The target is the type IV pilus assembly protein PilP from Rhodobacterales.

Target sequence: MAESQTPKNVADTATIRAEIDLRRLSLLGVMGTEENPSALLRLPSGETAKVEPGTQVGRQVVAAIDDRGLALADHTGRTTWIQMPETRRGS

Starting nanobody, numbered sequentially: QVQLQESGGGLVQPGGSLRLSCTASESILGLHLLGWYRQISGKERELVARILRSRSWTDYSDSVKGRFTITRDNTKNTVYLQMNSLKRGDTAVYYCNAIGPGYGGPNIIWGQGTQVTVSS

Predicted structure:
């Protein structure tokens, strides 16, 4: 188990990422409850990541998740919407 | 339509404190991320602090960590920014912002802003 005395940050809910091409993100599924939603994203690398409100994605943070999509907010408050595709099959 | 009203701005000396309030016209339970941003004259608007509706997650800019505290009171539909140890560089217009789900995209709401001036 990692100790907090390393030079790791004390704000464990935030991760800084240098860059991600937001146009190459896709929303694969939404899950969880209305109060505790989560989502699966396909990253530009092709990897799948599970995210929730507060997760850092590139220089954005996940601001909101519902059954139609996911909002990302940057450090100026500008928002990007990632829409859930209607043709998505399965989860 | 939810509207946000800021209050509590004003003139304060360096080292002083202010508490900003942002009150929503309706329940904030449907607003997932609430926060404070500021615009220093001649600069781009920047994050100050933001808080999820769960209240367990907060995010602060490095310039205010340890001096400012964001809280939310869902029963009063209000988010607060307690600003301590104010510096001249904190002089700005402070804006309240809320983001939630909405039809066809996110529901994004901004307040009108409140001026904070730190001067001796």

All structures and binding effects here are computed predictions, not laboratory measurements.

## Mutant 1

L33V/R53G/P101L is predicted to be unfavorable for binding. In CDR3, Leu101 extends proline's contact with target Asp66 to Ala64, Ile65 and Trp81, while Val33 in CDR1 still meets target Ala63. In CDR2, however, Gly53 loses arginine's hydrogen bond to the target's Glu34 backbone, which may offset the added packing.

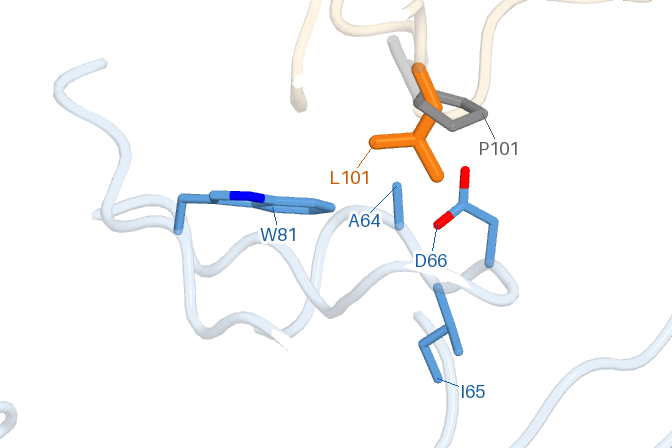
P101L beside target Ala64, Ile65, Asp66 and Trp81, with the old side chain gray, the new one orange and target residues blue. Dashes in these pictures mark polar contacts in a single prediction; the text follows the consensus of the predictions, so the two can differ.

## Mutant 2

W57L/G100I/G102Y sharply reduces predicted binding relative to the starting design. The original Trp57 in CDR2 lies against target Gly54 and Val61, and the two CDR3 glycines skim target Ala64 and Asp66. The mutant has no reliable modelled placement, so its contacts cannot explain the drop.

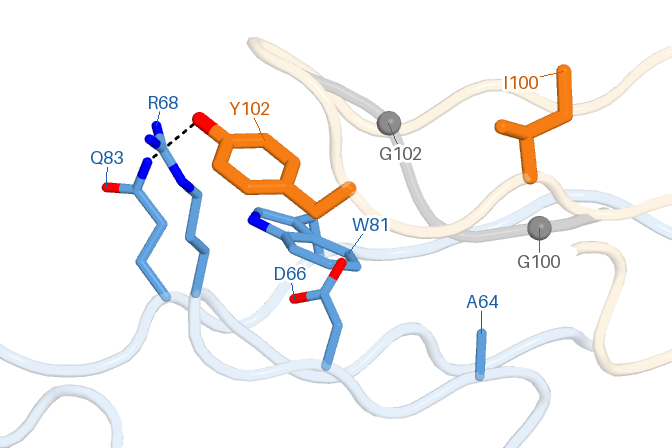
G102Y and G100I with target Ala64, Asp66, Arg68 and Trp81.

## Mutant 3

L33V/I108V hurts modelled binding. The shorter side chains keep their partners, target Ala63 and Thr79 respectively, but binder Arg50 loses its hydrogen bond to the target's Asp74 backbone. Trimming them may let the interface settle differently.

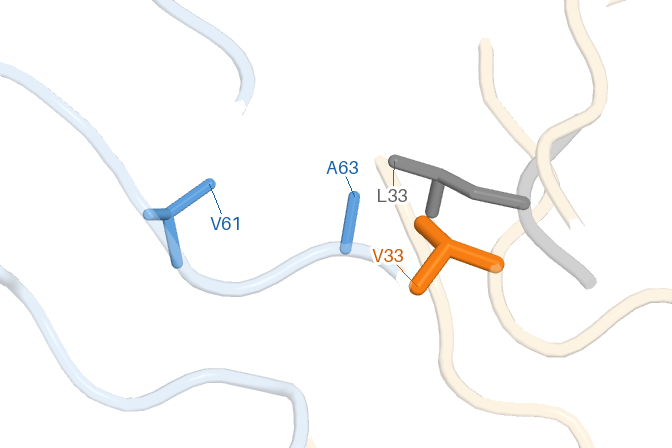
L33V with target Val61 and Ala63.

## Mutant 4

For L31F/I108T, the prediction is improved binding, making this the best design so far. Binder position 31 has no consistent target contact before or after, and Thr108 only grazes target Thr79, where isoleucine sat firmly. The contacts don't explain the gain.

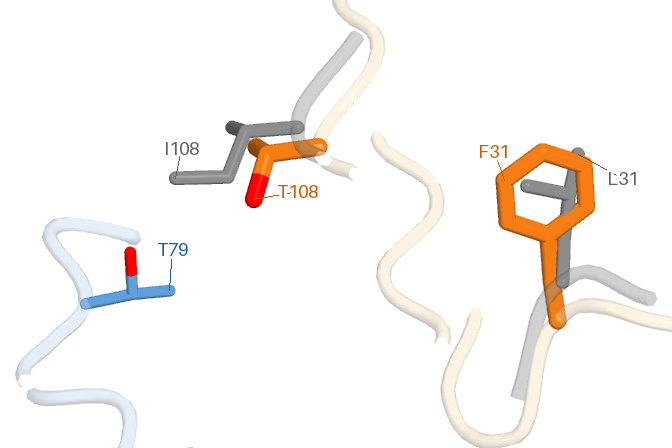
I108T and L31F with target Thr79.

## Mutant 5

With G100M/P101K, predicted affinity declines. Met100 gives up glycine's faint contact with target Ala64, and Lys101 only brushes target Asp66, forming no salt bridge despite the opposite charges. Binder Ile99 also leaves target Ala63, and binder Pro106 trades target Thr79 for Ala71, suggesting that CDR3 is displaced.

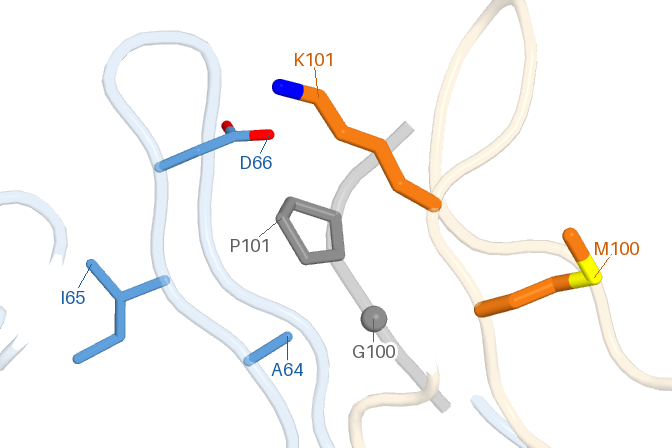
P101K and G100M with target Ala64, Ile65 and Asp66.

## Mutant 6

L33M/R53H/G100F has no appreciable predicted effect and is not kept. Met33 still meets target Ala63, His53 loses the hydrogen bonds to the target's Glu34 and Glu35 backbone, and Phe100 finds no lasting partner. New hydrogen bonds, from binder Tyr103 to target Arg68 and binder Thr108 to target Thr79, may compensate.

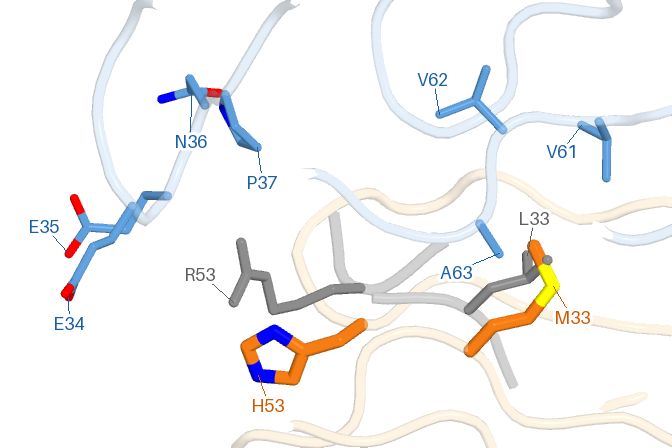
L33M and R53H with target Glu34, Glu35, Val61 and Ala63.

## Mutant 7

R53Q/G102K reduces predicted binding relative to the best design so far. Gln53 drops arginine's bonds to the target backbone, and Lys102 only skims target Asp66, as glycine did. Binder Arg55 gains a salt bridge to target Glu52, but CDR3 loses packing against target Asp66 and Thr79.

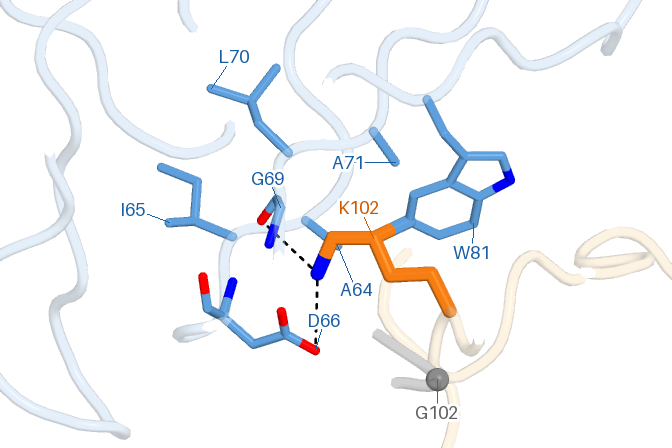
G102K with target Ala64, Ile65, Asp66 and Trp81.

## Mutant 8

L33F/I99L/G102F badly hurts modelled binding. Phe33 retains target Ala63 and Phe102 reaches target Asp66 and Trp81, but Leu99 loses isoleucine's hold on target Ala63 and Thr79. The nanobody shifts, breaking the hydrogen bonds from its Arg50 and Arg53, so the new aromatic contacts apparently come at a high price.

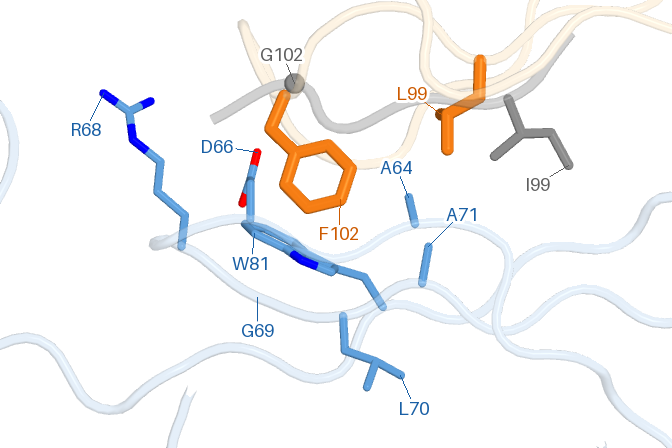
I99L and G102F with target Ala64, Asp66, Ala71 and Trp81.

## Mutant 9

For L33F/G104D/P106V, the prediction is much weaker binding. Phe33 stays on target Ala63, and Val106 adds target Ala71 to proline's partners, Thr79 and Trp81. Asp104 loses glycine's light contact with target Trp81 and Gln83. Binder Arg50 again lets go of target Asp74, a possible contributor.

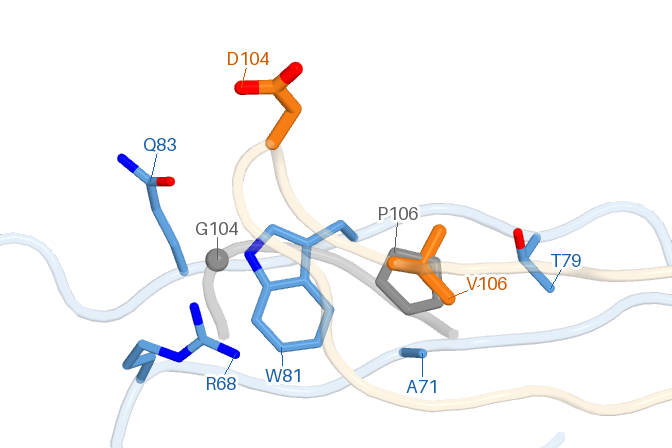
P106V and G104D with target Ala71, Thr79, Trp81 and Gln83.

## Mutant 10

With H32M/R50I/G105W, predicted affinity declines steeply. Trp105 spreads over target Ala64, Ile65, Asp66, Arg68, Leu70 and Trp81, where glycine hardly reached Trp81. Yet Met32 and Ile50 cannot make their predecessors' side-chain hydrogen bonds to the target backbone at Ile65 and Asp74. Extra hydrophobic contact seems a poor substitute here.

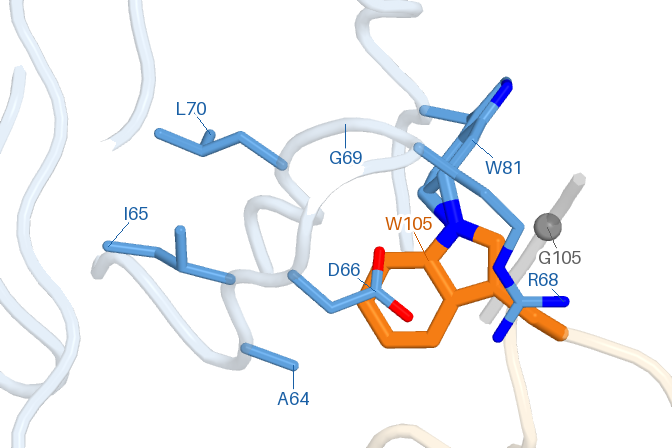
G105W, with the old binder overlaid on the new pose, beside target Ala64, Ile65, Asp66, Arg68 and Trp81.

## Mutant 11

S56P/G105S is predicted to be favorable and becomes the best design so far. Position 56 in CDR2 stays off the target, and Ser105, like glycine, just grazes target Trp81. The gains lie nearby: binder Arg55 forms a salt bridge with target Glu52 and a hydrogen bond to the Pro53 backbone, while binder Gly102's backbone bonds to target Asp66. Proline may stiffen CDR2, though neither change is tested alone.

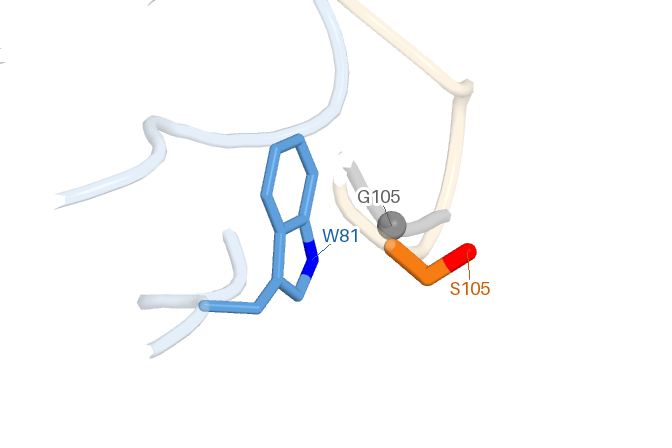
G105S with target Trp81.

## Mutant 12

I99V/P101L/S105G does essentially nothing to predicted binding and is set aside. Val99 preserves isoleucine's contacts with target Ala63 and Thr79, Leu101 again covers target Ala64, Ile65, Asp66 and Trp81, and Gly105 stays peripheral. CDR3 trades backbone hydrogen bonds with target Asp66 and Trp81 for bonds with Arg68, perhaps an even exchange.

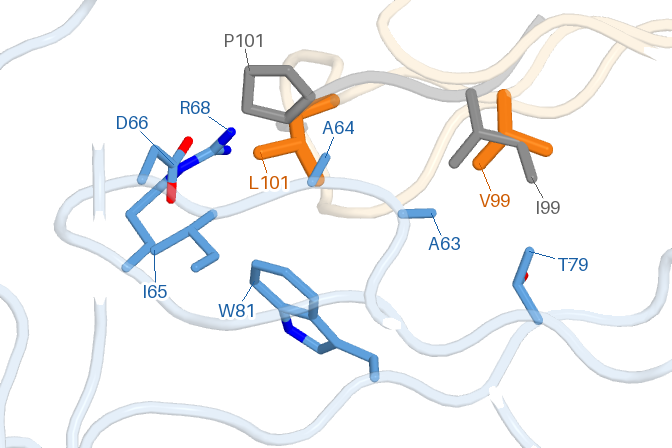
P101L and I99V with target Ala63, Ala64, Ile65, Asp66, Thr79 and Trp81.

## Mutant 13

S54N/S105G neither helps nor hurts modelled binding and is not kept. Asn54 in CDR2 turns a glancing contact into a hydrogen bond with the target's Glu35 backbone. Gly105 still skims target Trp81, but binder Gly102 and Tyr103 lose their backbone bonds to target Asp66, possibly cancelling the gain.

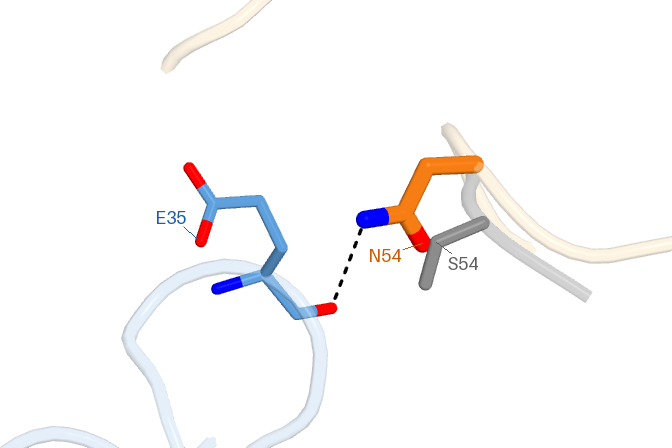
S54N with target Glu35.

## Mutant 14

For P101L/Y103R/S105G, the prediction is improved binding, and this becomes the best design so far. Leu101 widens proline's contact from target Asp66 to Ala64, Ile65 and Trp81, and Gly105 lightly touches target Arg68 and Trp81. Arg103 gives up tyrosine's contacts with target Asp66, and its backbone joins Gly102's in bonding to target Arg68. Mutant 12 shares P101L and S105G without improving, so Y103R or retaining Ile99 probably matters, although the arginine shows no salt bridge.

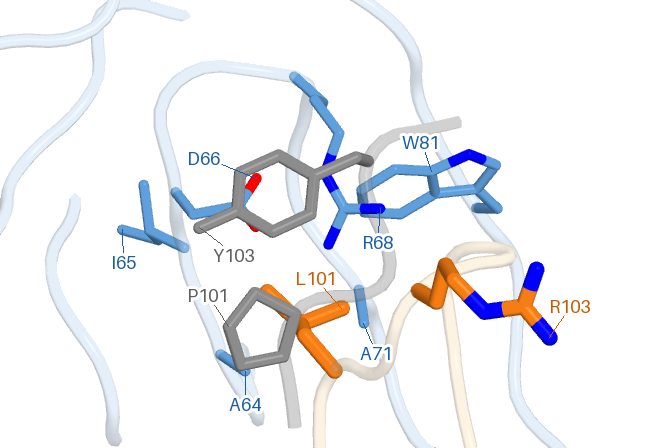
P101L and Y103R with target Ala64, Ile65, Asp66, Arg68 and Trp81.

## Mutant 15

With I99S/G105D, predicted affinity falls sharply. Small, polar Ser99 only brushes target Thr79, which isoleucine rested against, and Asp105 loses glycine's light contacts. Both CDR3 backbone bonds to target Arg68 disappear, suggesting that the loop needs the hydrophobic support, glycine's flexibility, or both.

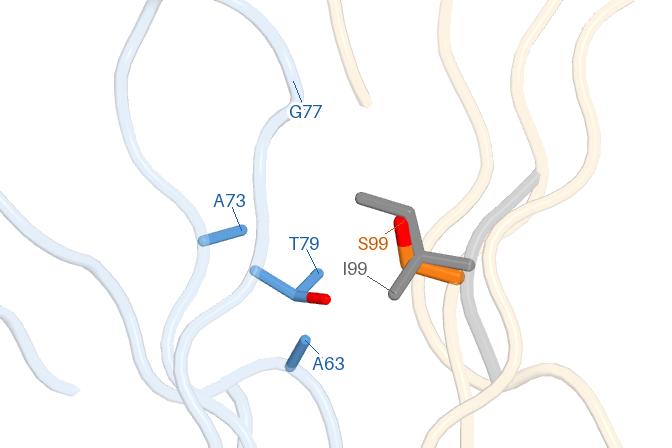
I99S with target Ala63, Ala73, Gly77 and Thr79.

## Mutant 16

W57A/L101I is predicted to be strongly unfavorable. Ile101 keeps all of leucine's partners, whereas Ala57 loses tryptophan's packing against target Gly54 and Val61 and its hydrogen bond to the Gly54 backbone. The missing ring is the likelier cause, though it isn't isolated.

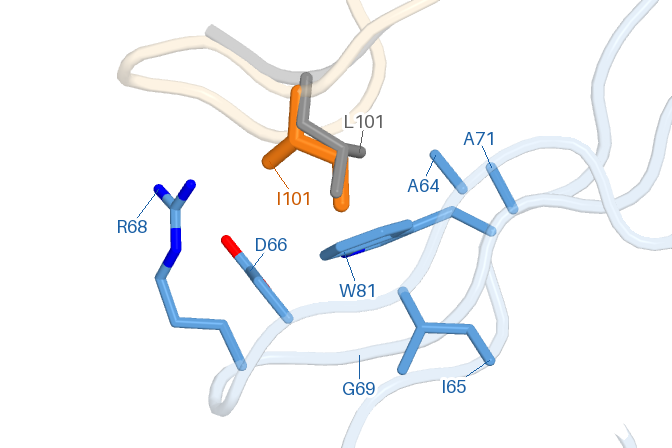
L101I with target Ala64, Ile65, Asp66 and Trp81.

## Mutant 17

D59L/G102V reduces predicted binding relative to the best design so far. Position 59 in CDR2 makes no consistent target contact either way, and Val102 keeps the backbone bond to target Arg68. The contacts offer no explanation, though valine may strain a loop shape that suits glycine.

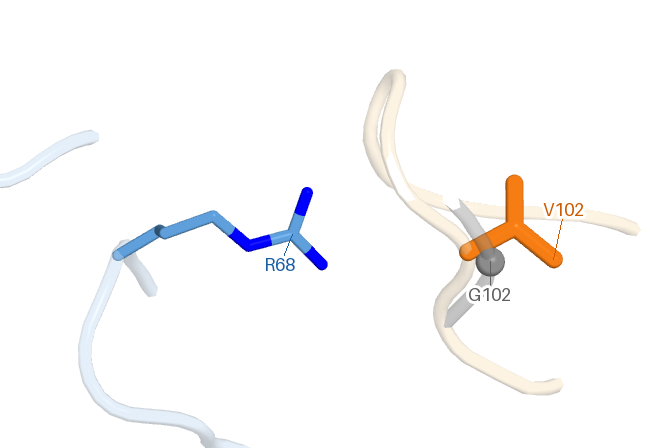
G102V with target Arg68.

## Mutant 18

W57Y/L101R greatly hurts modelled binding. Tyr57 keeps the bond and packing at target Gly54 but no longer reaches Val61. Arg101 retains only target Asp66 among leucine's partners and brings a positive charge close to target Arg68, whose bond with binder Arg103 breaks. Lost packing and repulsion may both contribute.

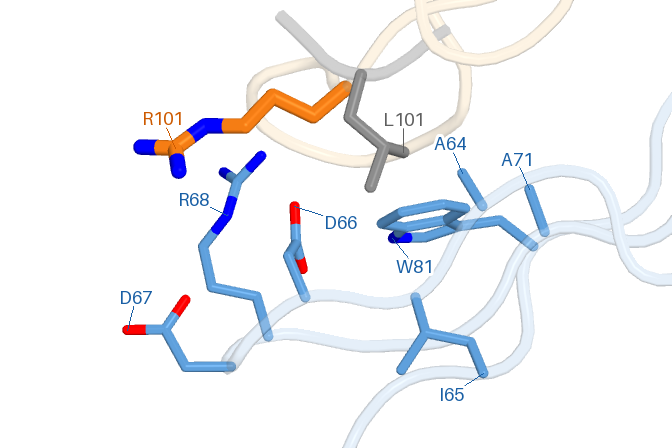
L101R with target Ala64, Ile65, Asp66, Arg68 and Trp81.

## Mutant 19

For L33Y/L101K/T108S, the prediction is weaker binding. Tyr33 adds target Ala73 to Ala63, and Ser108 remains marginal at target Thr79. Lys101 replaces leucine's broad packing with faint contacts, and binder Arg50 loses its bond to target Asp74, both plausible costs.

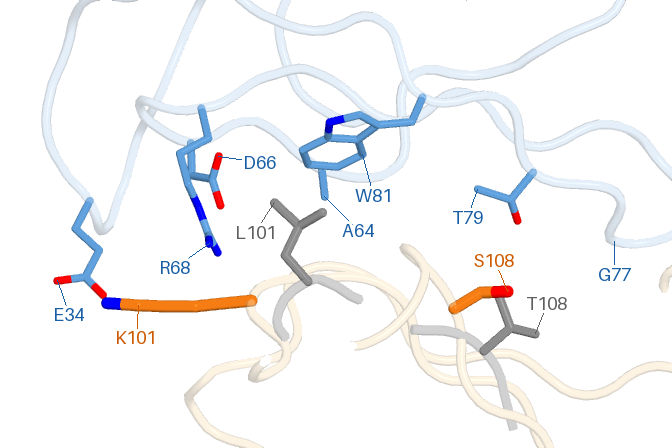
L101K and T108S with target Asp66, Arg68, Thr79 and Trp81.

## What the predictions favor

The overall best is mutant 14, which differs from the start by L31F/S56P/P101L/Y103R/I108T. It has a confidently modelled interface and is predicted to bind far better.

Final sequence: QVQLQESGGGLVQPGGSLRLSCTASESILGFHLLGWYRQISGKERELVARILRSRPWTDYSDSVKGRFTITRDNTKNTVYLQMNSLKRGDTAVYYCNAIGLGRGGPNTIWGQGTQVTVSS

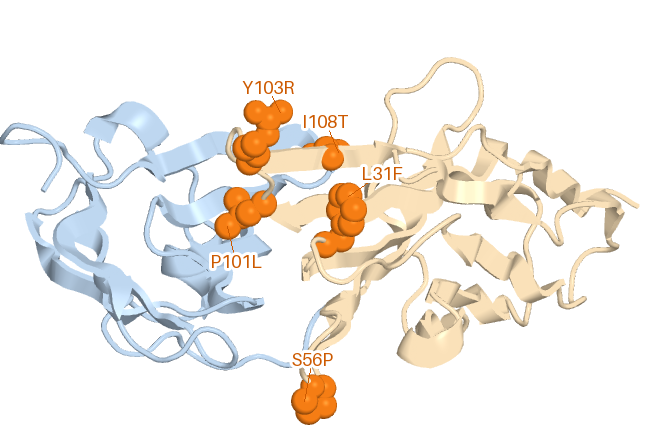
The final complex, with the target pale blue, the binder pale orange and side chains that differ from the start as orange spheres.

Changes always came in groups, so individual preferences are inferences. In CDR2, the predictions favor tryptophan at 57, large enough to span target Gly54 and Val61, with Arg50 bonding to the target's Asp74 backbone and Arg55 pairing with target Glu52. Every mutant that replaces Trp57 or loses the Arg50 bond fares worse.

In CDR3, they favor a branched hydrophobic residue at 99 against target Thr79, and leucine at 101 across target Ala64, Ile65, Asp66 and Trp81, in combination with Arg103. Gly102 and Arg103 hold target Arg68 through their backbones, while position 105 suits glycine or serine. Binder Leu33 covers target Ala63, and framework Tyr37, Leu47 and Trp110 support the target's His75 to Gly77 stretch.

The predictions argue against lysine or arginine at binder position 101 despite the nearby target Asp66, and against replacing Gly102, putting aromatics at 33 or aspartate at 104 or 105, and trading hydrogen bonds to the target backbone for bulk.